Engineer: How does a binder grip a helical surface crowded with charges, where any charged group it buries gives up water and needs a partner? This one belongs to the molecular chaperone DnaK from Ectobacillus, and the binder is a nanobody.

The target sequence is MDTATIYFDIRQELELIRRELRARLAQEQHQMYFMETSVELFGPVLTEEEAKRRTVLQHIQEDLKDVELALCKMDNGTYGVCEETGQTLSLRQLHIMPTARTMNELLYQRLQSV

The starting nanobody is QVQLVETGGGLVQPGGSLRLSCTASGFRYRYYEMTWYRQAPGKQRELVAVIRAASGRTNYTDSVRGRFTISRDNTKNMVYLQMNSLKPEDTAVYYCNVGNDDSWGQGTQVTVSS

The predicted pose of the binder on its target:
């Protein structure tokens, strides 16, 4: 069975997330350029807002990498397999956490959301 | 328009527990990381916890790691902060926030005193 058929709805969600994260990445990179320019002119006056922006930028980059990896796995037919055990991850679990790479991630997420 | 409503604060003795809730509306909640911040009187607002949209990963400031747990329920558009083993140093107004949004709710007061 074709992975594009089985995971169609999950792929559509991942593509929407990728589009949103790419747009947010561009916005945050523009803000970081502004902040780097301001630090040069004004010193460390922007520390709290700068720290927030740097953290958000880092998280967007990491999440985008996870989303792009999941989409790459769908393209090459390896999506939905636990990287640690080789067991197939269930469709239900992947709908909850589409970027999951291991069974432990799914168990932790389930406990947190209940 | 982004709307954030924090609830669940109160007065508690040291060692006690509280569960904060944040209701989020006016945006595509599922695609954004959510954060908790806190601000004590006369101090800078500080990051407490973050939960990612895509990966579901969490991170905490060192002073709360192991005592606080952030979680989210995407079906209810809710984010939570379970606070255990509360200390007087945790006394603050707690705010939730969406990724790179500049909007803030009114927050919820947490007071830890004997």
């Amino acid at each position: 069975m074709d992975t594009a058929t089985i995971y169609f709805d999950i792929r559509q969600e991942l593509e929407l997330i990728r589009r949103e994260l790419r747009a947010r990445l561009a916005q945050e990179q523009h803000q970081m350029y502004f902040m780097e320019t301001s630090v040069e002119l004004f010193g460390p006056v922007l520390t709290e807002e700068e720290a927030k922006r740097r953290t958000v930028l880092q998280h967007i980059q990491e999440d985008l990498k996870d989303v792009e990896l999941a989409l790459c796995k769908m393209d090459n037919g390896t999506y939905g397999v636990c990287e640690e055990t080789g067991q197939t991850l269930s469709l239900r679990q992947l709908h909850i956490m589409p970027t999951a790479r291991t069974m432990n991630e799914l168990l932790y997420q389930r406990l947190q959301s209940v | 328009q982004v709307q954030l409503v924090e609830t669940g604060g109160g007065l508690v003795q040291p060692g006690g527990s509280l569960r904060l809730s944040c209701t989020a509306s006016g945006f595509r909640y599922r695609y954004y990381e959510m954060t908790w911040y806190r601000q004590a009187p006369g101090k800078q607002r500080e990051l407490v916890a973050v939960i990612r949209a895509a990966s579901g990963r969490t991170n905490y400031t060192d002073s709360v790691r192991g005592r606080f747990t952030i979680s989210r329920d995407n079906t209810k558009n809710m984010v939570y902060l379970q606070m255990n083993s509360l200390k007087p140093e945790d006394t603050a107004v707690y705010y939730c926030n969406v990724g790179n949004d500049d909007s803030w709710g009114q927050g919820t007061q947490v007071t830890v005193s004997s």

Analyst: It has to match both shape and chemistry. Every structure and outcome here comes from a computed prediction, with nothing measured in a lab. Numbering runs sequentially along each chain and follows no antibody scheme.

Engineer: Take threonine in place of Arg30 and tyrosine in place of Arg52. Both nanobody arginines form salt bridges, the first with target Glu13, the second with Glu62 and Asp63.

Analyst: Predicted affinity holds about level, so the starting design remains the baseline. Thr30 has no lasting contact, but Tyr52 lies against target His59, Glu62 and Asp63 and hydrogen-bonds to Glu62. New salt bridges elsewhere may offset the lost ones.

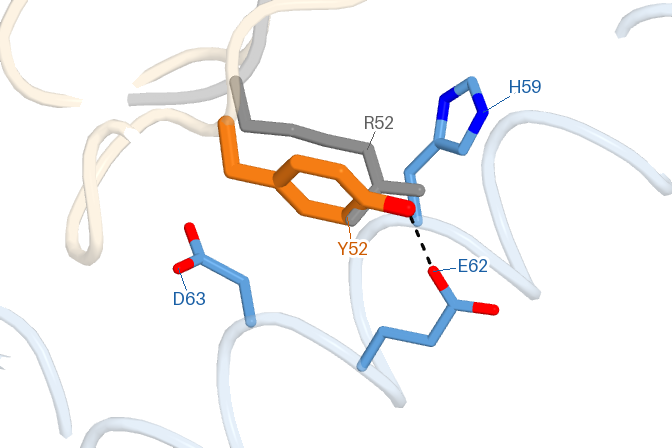
Tyrosine (orange) in place of Arg52 (gray), with target His59, Glu62 and Asp63 in blue. Throughout, dashed lines are the polar contacts of just the one model drawn; a bond that most other predictions lack is treated as absent in the text.

Engineer: What about threonine in place of Val50, which grazes target His59?

Analyst: Affinity is expected to stay much the same, and the mutation is not kept. Thr50 finds no steady partner, suggesting a peripheral position.

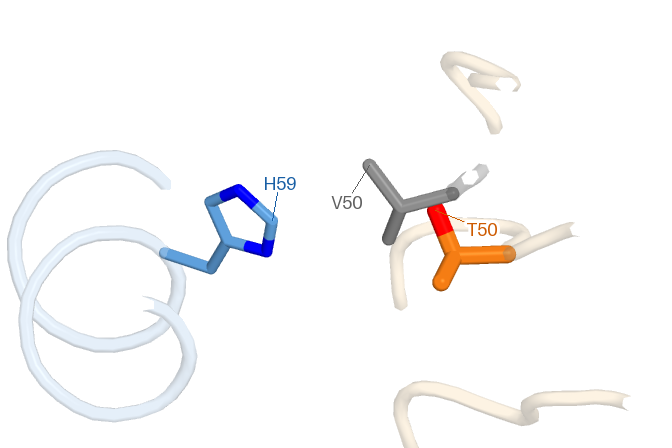
Threonine in place of Val50, beside target His59.

Engineer: Nanobody Tyr31 rests on target Leu16, Ile17 and Glu20, and its backbone hydrogen-bonds to Arg24. What does tryptophan in place of Tyr31 do?

Analyst: It is expected to reduce affinity. No reliable binding arrangement emerges, perhaps because the larger ring fits this patch poorly.

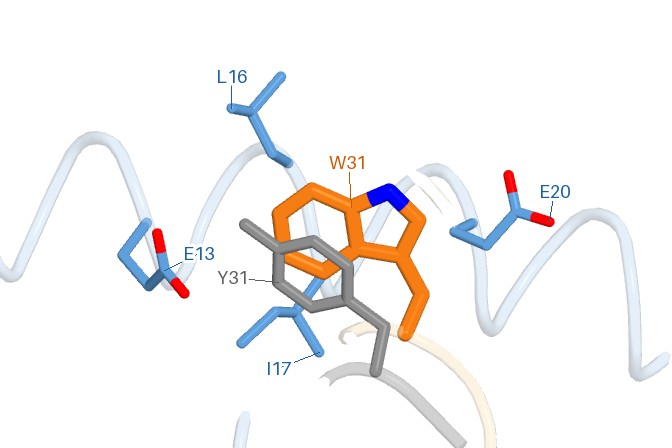
Tryptophan in place of Tyr31, with target Glu13, Leu16, Ile17 and Glu20.

Engineer: And asparagine in place of Tyr31 on that patch, with serine in place of Val50 near target His59?

Analyst: That pair is expected to reduce affinity too, leaving the nanobody's placement uncertain. Asparagine would cover less hydrophobic surface, though the serine may contribute.

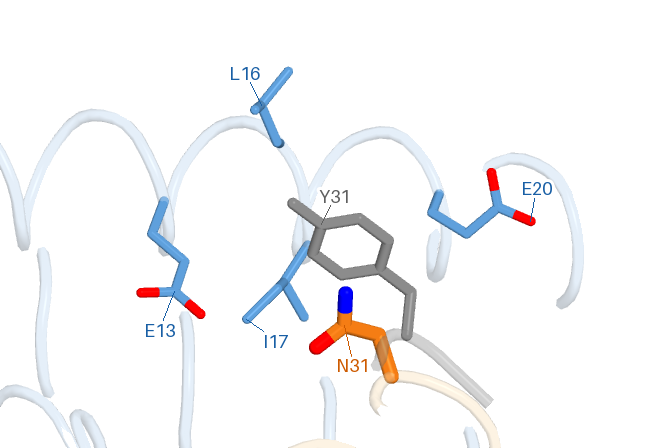
Asparagine in place of Tyr31, overlaid on the baseline pose near target Leu16, Ile17 and Glu20.

Engineer: Consider arginine in place of Tyr31, plus lysine in place of Asp101, which brushes target Lys52.

Analyst: The design is expected to reduce affinity, and its docking is unresolved. Charge on the hydrophobic patch or repulsion from target Lys52 could be responsible.

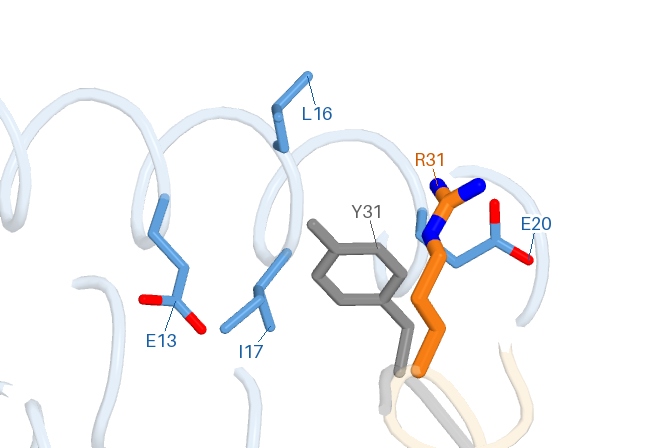
Arginine in place of Tyr31, overlaid on the baseline pose near target Leu16, Ile17 and Glu20.

Engineer: How about glutamine in place of Tyr32, which lies against target Glu20 and Arg24 and hydrogen-bonds to Glu20?

Analyst: This is expected to enhance affinity and becomes the baseline. Gln32 keeps only the Arg24 contact, while nanobody Arg52 gains a hydrogen bond to the backbone of target His59. A slimmer side chain may let the loops settle better.

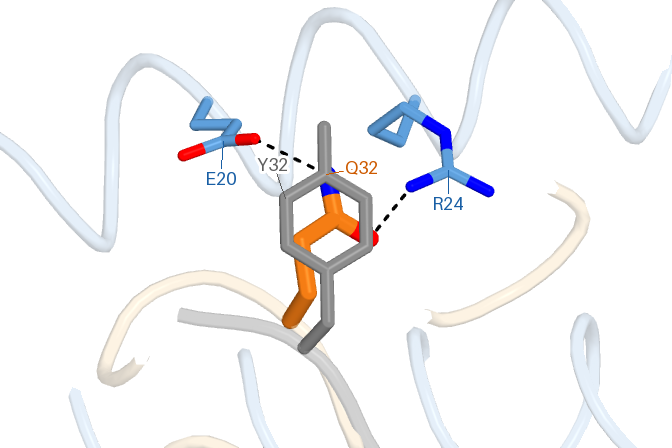
Glutamine in place of Tyr32, with target Glu20 and Arg24.

Engineer: Now lysine in place of Tyr31, still on its patch, and aspartate in place of Ala54, which lightly touches target Ile17, Asp63, Val67, Pro98 and Thr99.

Analyst: Together they are expected to reduce affinity sharply. There is no dependable pose, but aspartate would plausibly be unwelcome beside target Asp63, and lysine removes an aromatic ring.

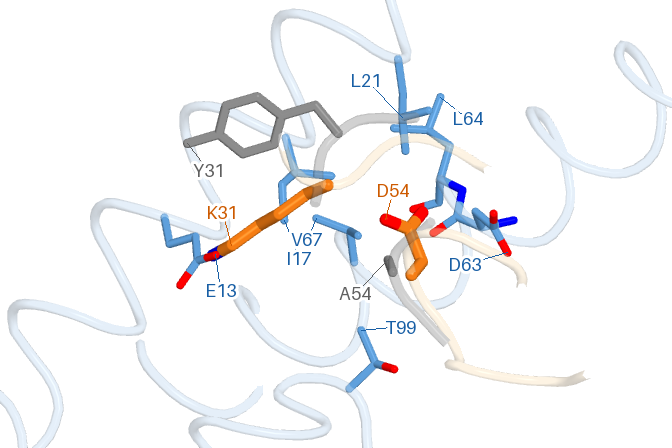
Lysine in place of Tyr31 and aspartate in place of Ala54, overlaid on the baseline pose near target Ile17, Asp63 and Val67.

Engineer: What of histidine in place of Arg52 and lysine in place of Arg57? The former bridges target Glu62 and Asp63, and the latter skims Asp66, Glu105 and Gln109.

Analyst: They are expected to reduce affinity, with no trustworthy geometry. Histidine, short and mostly neutral, probably cannot sustain those bridges, though its effect isn't isolated.

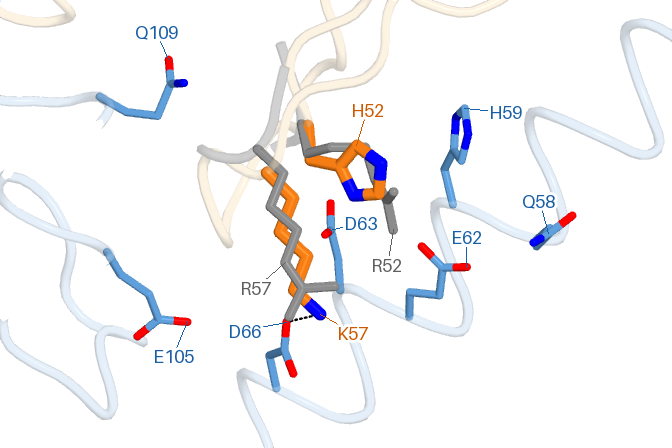
Histidine in place of Arg52 and lysine in place of Arg57, with target Glu62, Asp63, Asp66 and Glu105.

Engineer: And isoleucine in place of Arg52 at those acids, with lysine in place of Asn97, just touching target Lys52?

Analyst: A large reduction in affinity is expected. The complex is too uncertain to read, but lost salt bridges and lysine facing lysine are both plausible costs.

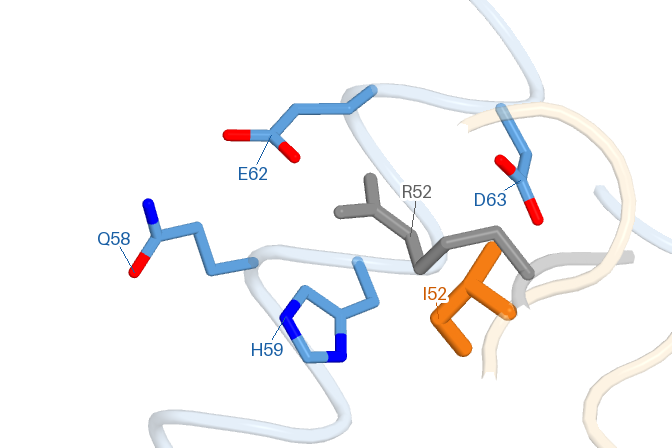
Isoleucine in place of Arg52, with target His59, Glu62 and Asp63.

Engineer: What happens with asparagine in place of Gly56, whose backbone hydrogen-bonds to target Gln109?

Analyst: It is expected to enhance affinity and joins Gln32 in the baseline. Asn56 hydrogen-bonds to the backbone of target Ile96. That anchor may outweigh nanobody Glu33 now sitting near the like charge of target Asp63.

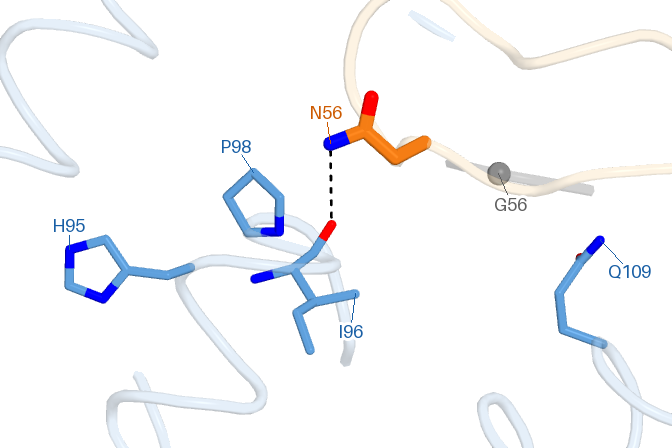
Asparagine in place of Gly56, with target Ile96 and Gln109.

Engineer: Suppose the only mutation is lysine in place of Tyr31, over target Leu16, Ile17 and Glu20.

Analyst: That is expected to reduce affinity. Lysine reaches the same residues, but the nanobody shifts and its Thr58 loses its hydrogen bonds to target Gln109. The ring may help orient the whole binder.

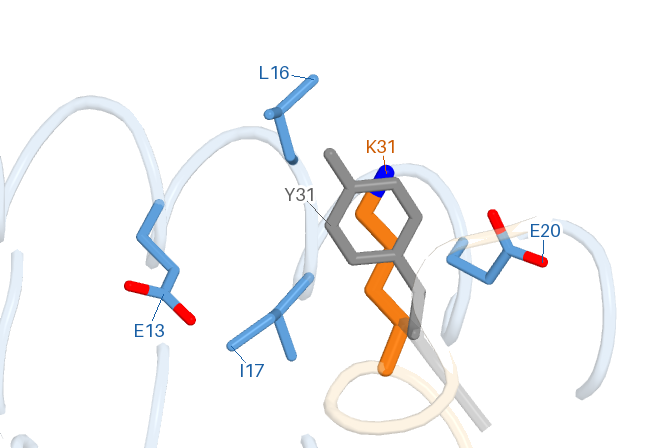
Lysine in place of Tyr31, with target Leu16, Ile17 and Glu20.

Engineer: And glutamate in place of Arg52, which holds target His59, Glu62 and Asp63?

Analyst: This alone is expected to reduce affinity greatly. No convincing pose remains, probably because attraction to the acidic pair turns into repulsion.

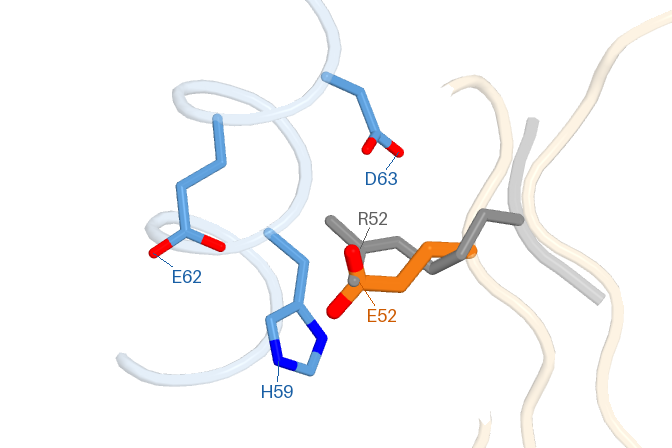
Glutamate in place of Arg52, with target His59, Glu62 and Asp63.

Engineer: How does phenylalanine in place of Ser55 fare? The serine skirts target Ile96 through Thr99.

Analyst: It is expected to reduce affinity. The ring lies on target Met97, Pro98 and Thr99, but the nanobody moves and loses hydrogen bonds to target Ile96 and Gln109. The bulk seems to dislodge its neighbours.

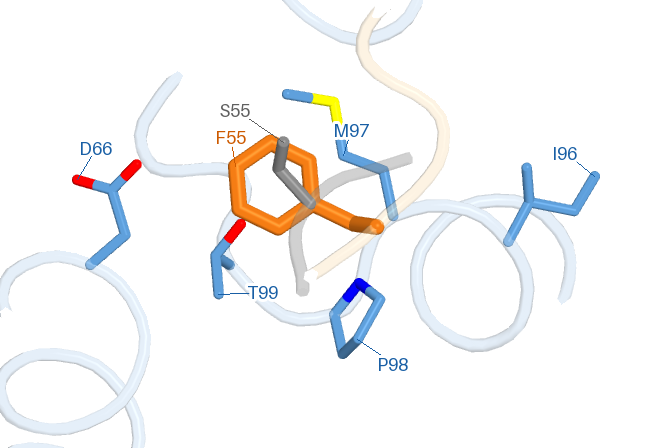
Phenylalanine in place of Ser55, with target Met97, Pro98 and Thr99.

Engineer: Take histidine in place of Arg52 at the acidic pair, with asparagine in place of Ala54, which grazes target Asp63 and Val67.

Analyst: The combination is expected to reduce affinity steeply, and its placement is unclear. Crowding at nanobody position 54 may compound the loss of charge.

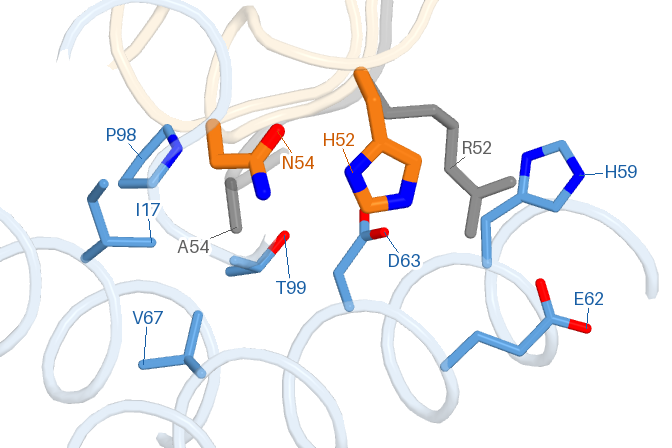
Histidine in place of Arg52 and asparagine in place of Ala54, overlaid on the baseline pose near target Glu62, Asp63 and Val67.

Engineer: What about serine in place of Thr58, which hydrogen-bonds to target Gln109, and glutamate in place of Asp101, at the edge of target Lys52?

Analyst: They are expected to enhance affinity, and both enter the baseline. Ser58 retains just the backbone bond to Gln109, while the Glu101 backbone gains one to Lys52. That new bond may help, but neither mutation can take sole credit.

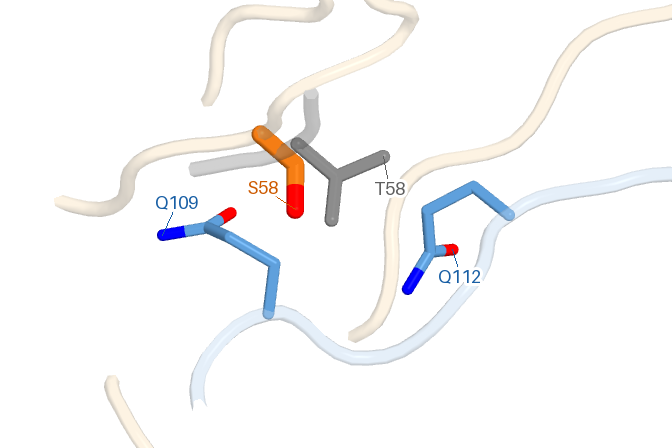
Serine in place of Thr58, with target Gln109 and Gln112.

Engineer: And asparagine in place of Tyr31 on the hydrophobic patch, with threonine in place of Ala53, which brushes target Leu21 and Asp63?

Analyst: This design is expected to reduce affinity severely. Without a credible pose, lost ring packing and added bulk are only possible explanations.

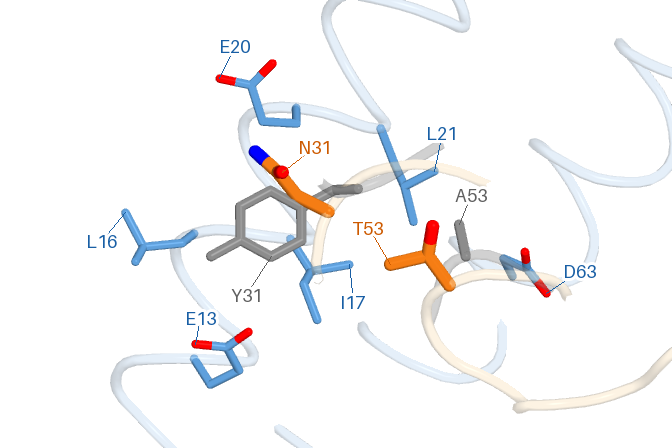
Asparagine in place of Tyr31 and threonine in place of Ala53, with target Leu16, Ile17, Leu21 and Asp63.

Engineer: Consider isoleucine in place of Ala54 and methionine in place of Ser55. Both small residues lightly touch the target loop around Thr99.

Analyst: A large reduction in affinity is expected. Ile54 meets target Asp63, Val67 and Thr99, and Met55 meets Ile96. However, nanobody Arg57 trades target Glu105 for Asp63, and nanobody Glu101 loses its bond to Lys52. The extra bulk apparently disrupts more than it adds.

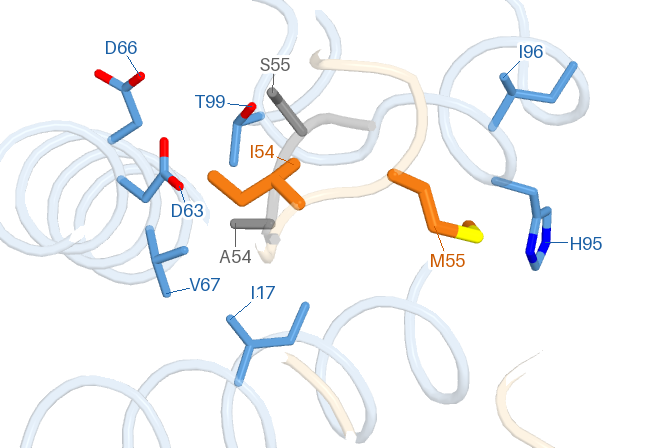
Isoleucine in place of Ala54 and methionine in place of Ser55, with target Asp63, Val67, Ile96 and Thr99.

Engineer: What of phenylalanine in place of Tyr29 and arginine in place of Met34? Neither original residue touches the target consistently.

Analyst: The pair is expected to enhance affinity, and both are kept. Phe29 settles on target Glu20, Ala23 and Arg24, and the neighbouring nanobody backbone gains hydrogen bonds to Glu20 and Arg24. Losing the hydroxyl may let the ring tuck in. Arg34 has no steady contact, but could act indirectly.

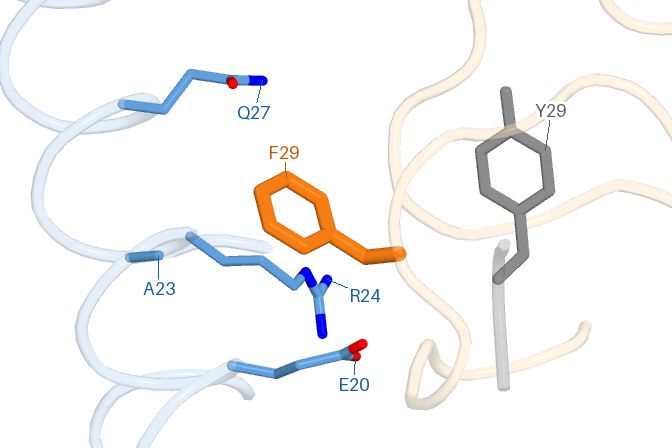
Phenylalanine in place of Tyr29, with target Glu20, Ala23, Arg24 and Gln27.

Engineer: Which design comes out best?

Analyst: That one, carrying Phe29, Gln32, Arg34, Asn56, Ser58 and Glu101. Together these are expected to enhance affinity greatly over the start, though confidence in the modelled interface is moderate.

Its sequence is QVQLVETGGGLVQPGGSLRLSCTASGFRFRYQERTWYRQAPGKQRELVAVIRAASNRSNYTDSVRGRFTISRDNTKNMVYLQMNSLKPEDTAVYYCNVGNEDSWGQGTQVTVSS

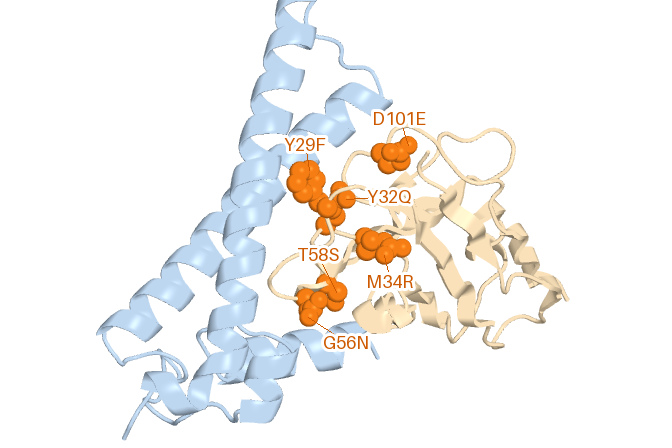
The final complex, with the target pale blue, the nanobody pale orange and the mutated side chains as orange spheres.

Engineer: So what does this target want from a binder?

Analyst: The predictions favor tyrosine at binder position 31, over target Leu16, Ile17 and Glu20, with glutamine at 32 and possibly phenylalanine at 29 against target Arg24. At binder position 52 they favor arginine facing target Glu62 and Asp63, although a hydrogen-bonding tyrosine is tolerated in one paired design. They also favor small residues at binder positions 53 to 55, asparagine at 56 to reach the target backbone, and backbone hydrogen bonds from 58 and 101 to target Gln109 and Lys52.

They argue against replacing binder Tyr31, putting negative charge at 52 and enlarging 54 and 55, where extra packing can come at the cost of polar contacts elsewhere.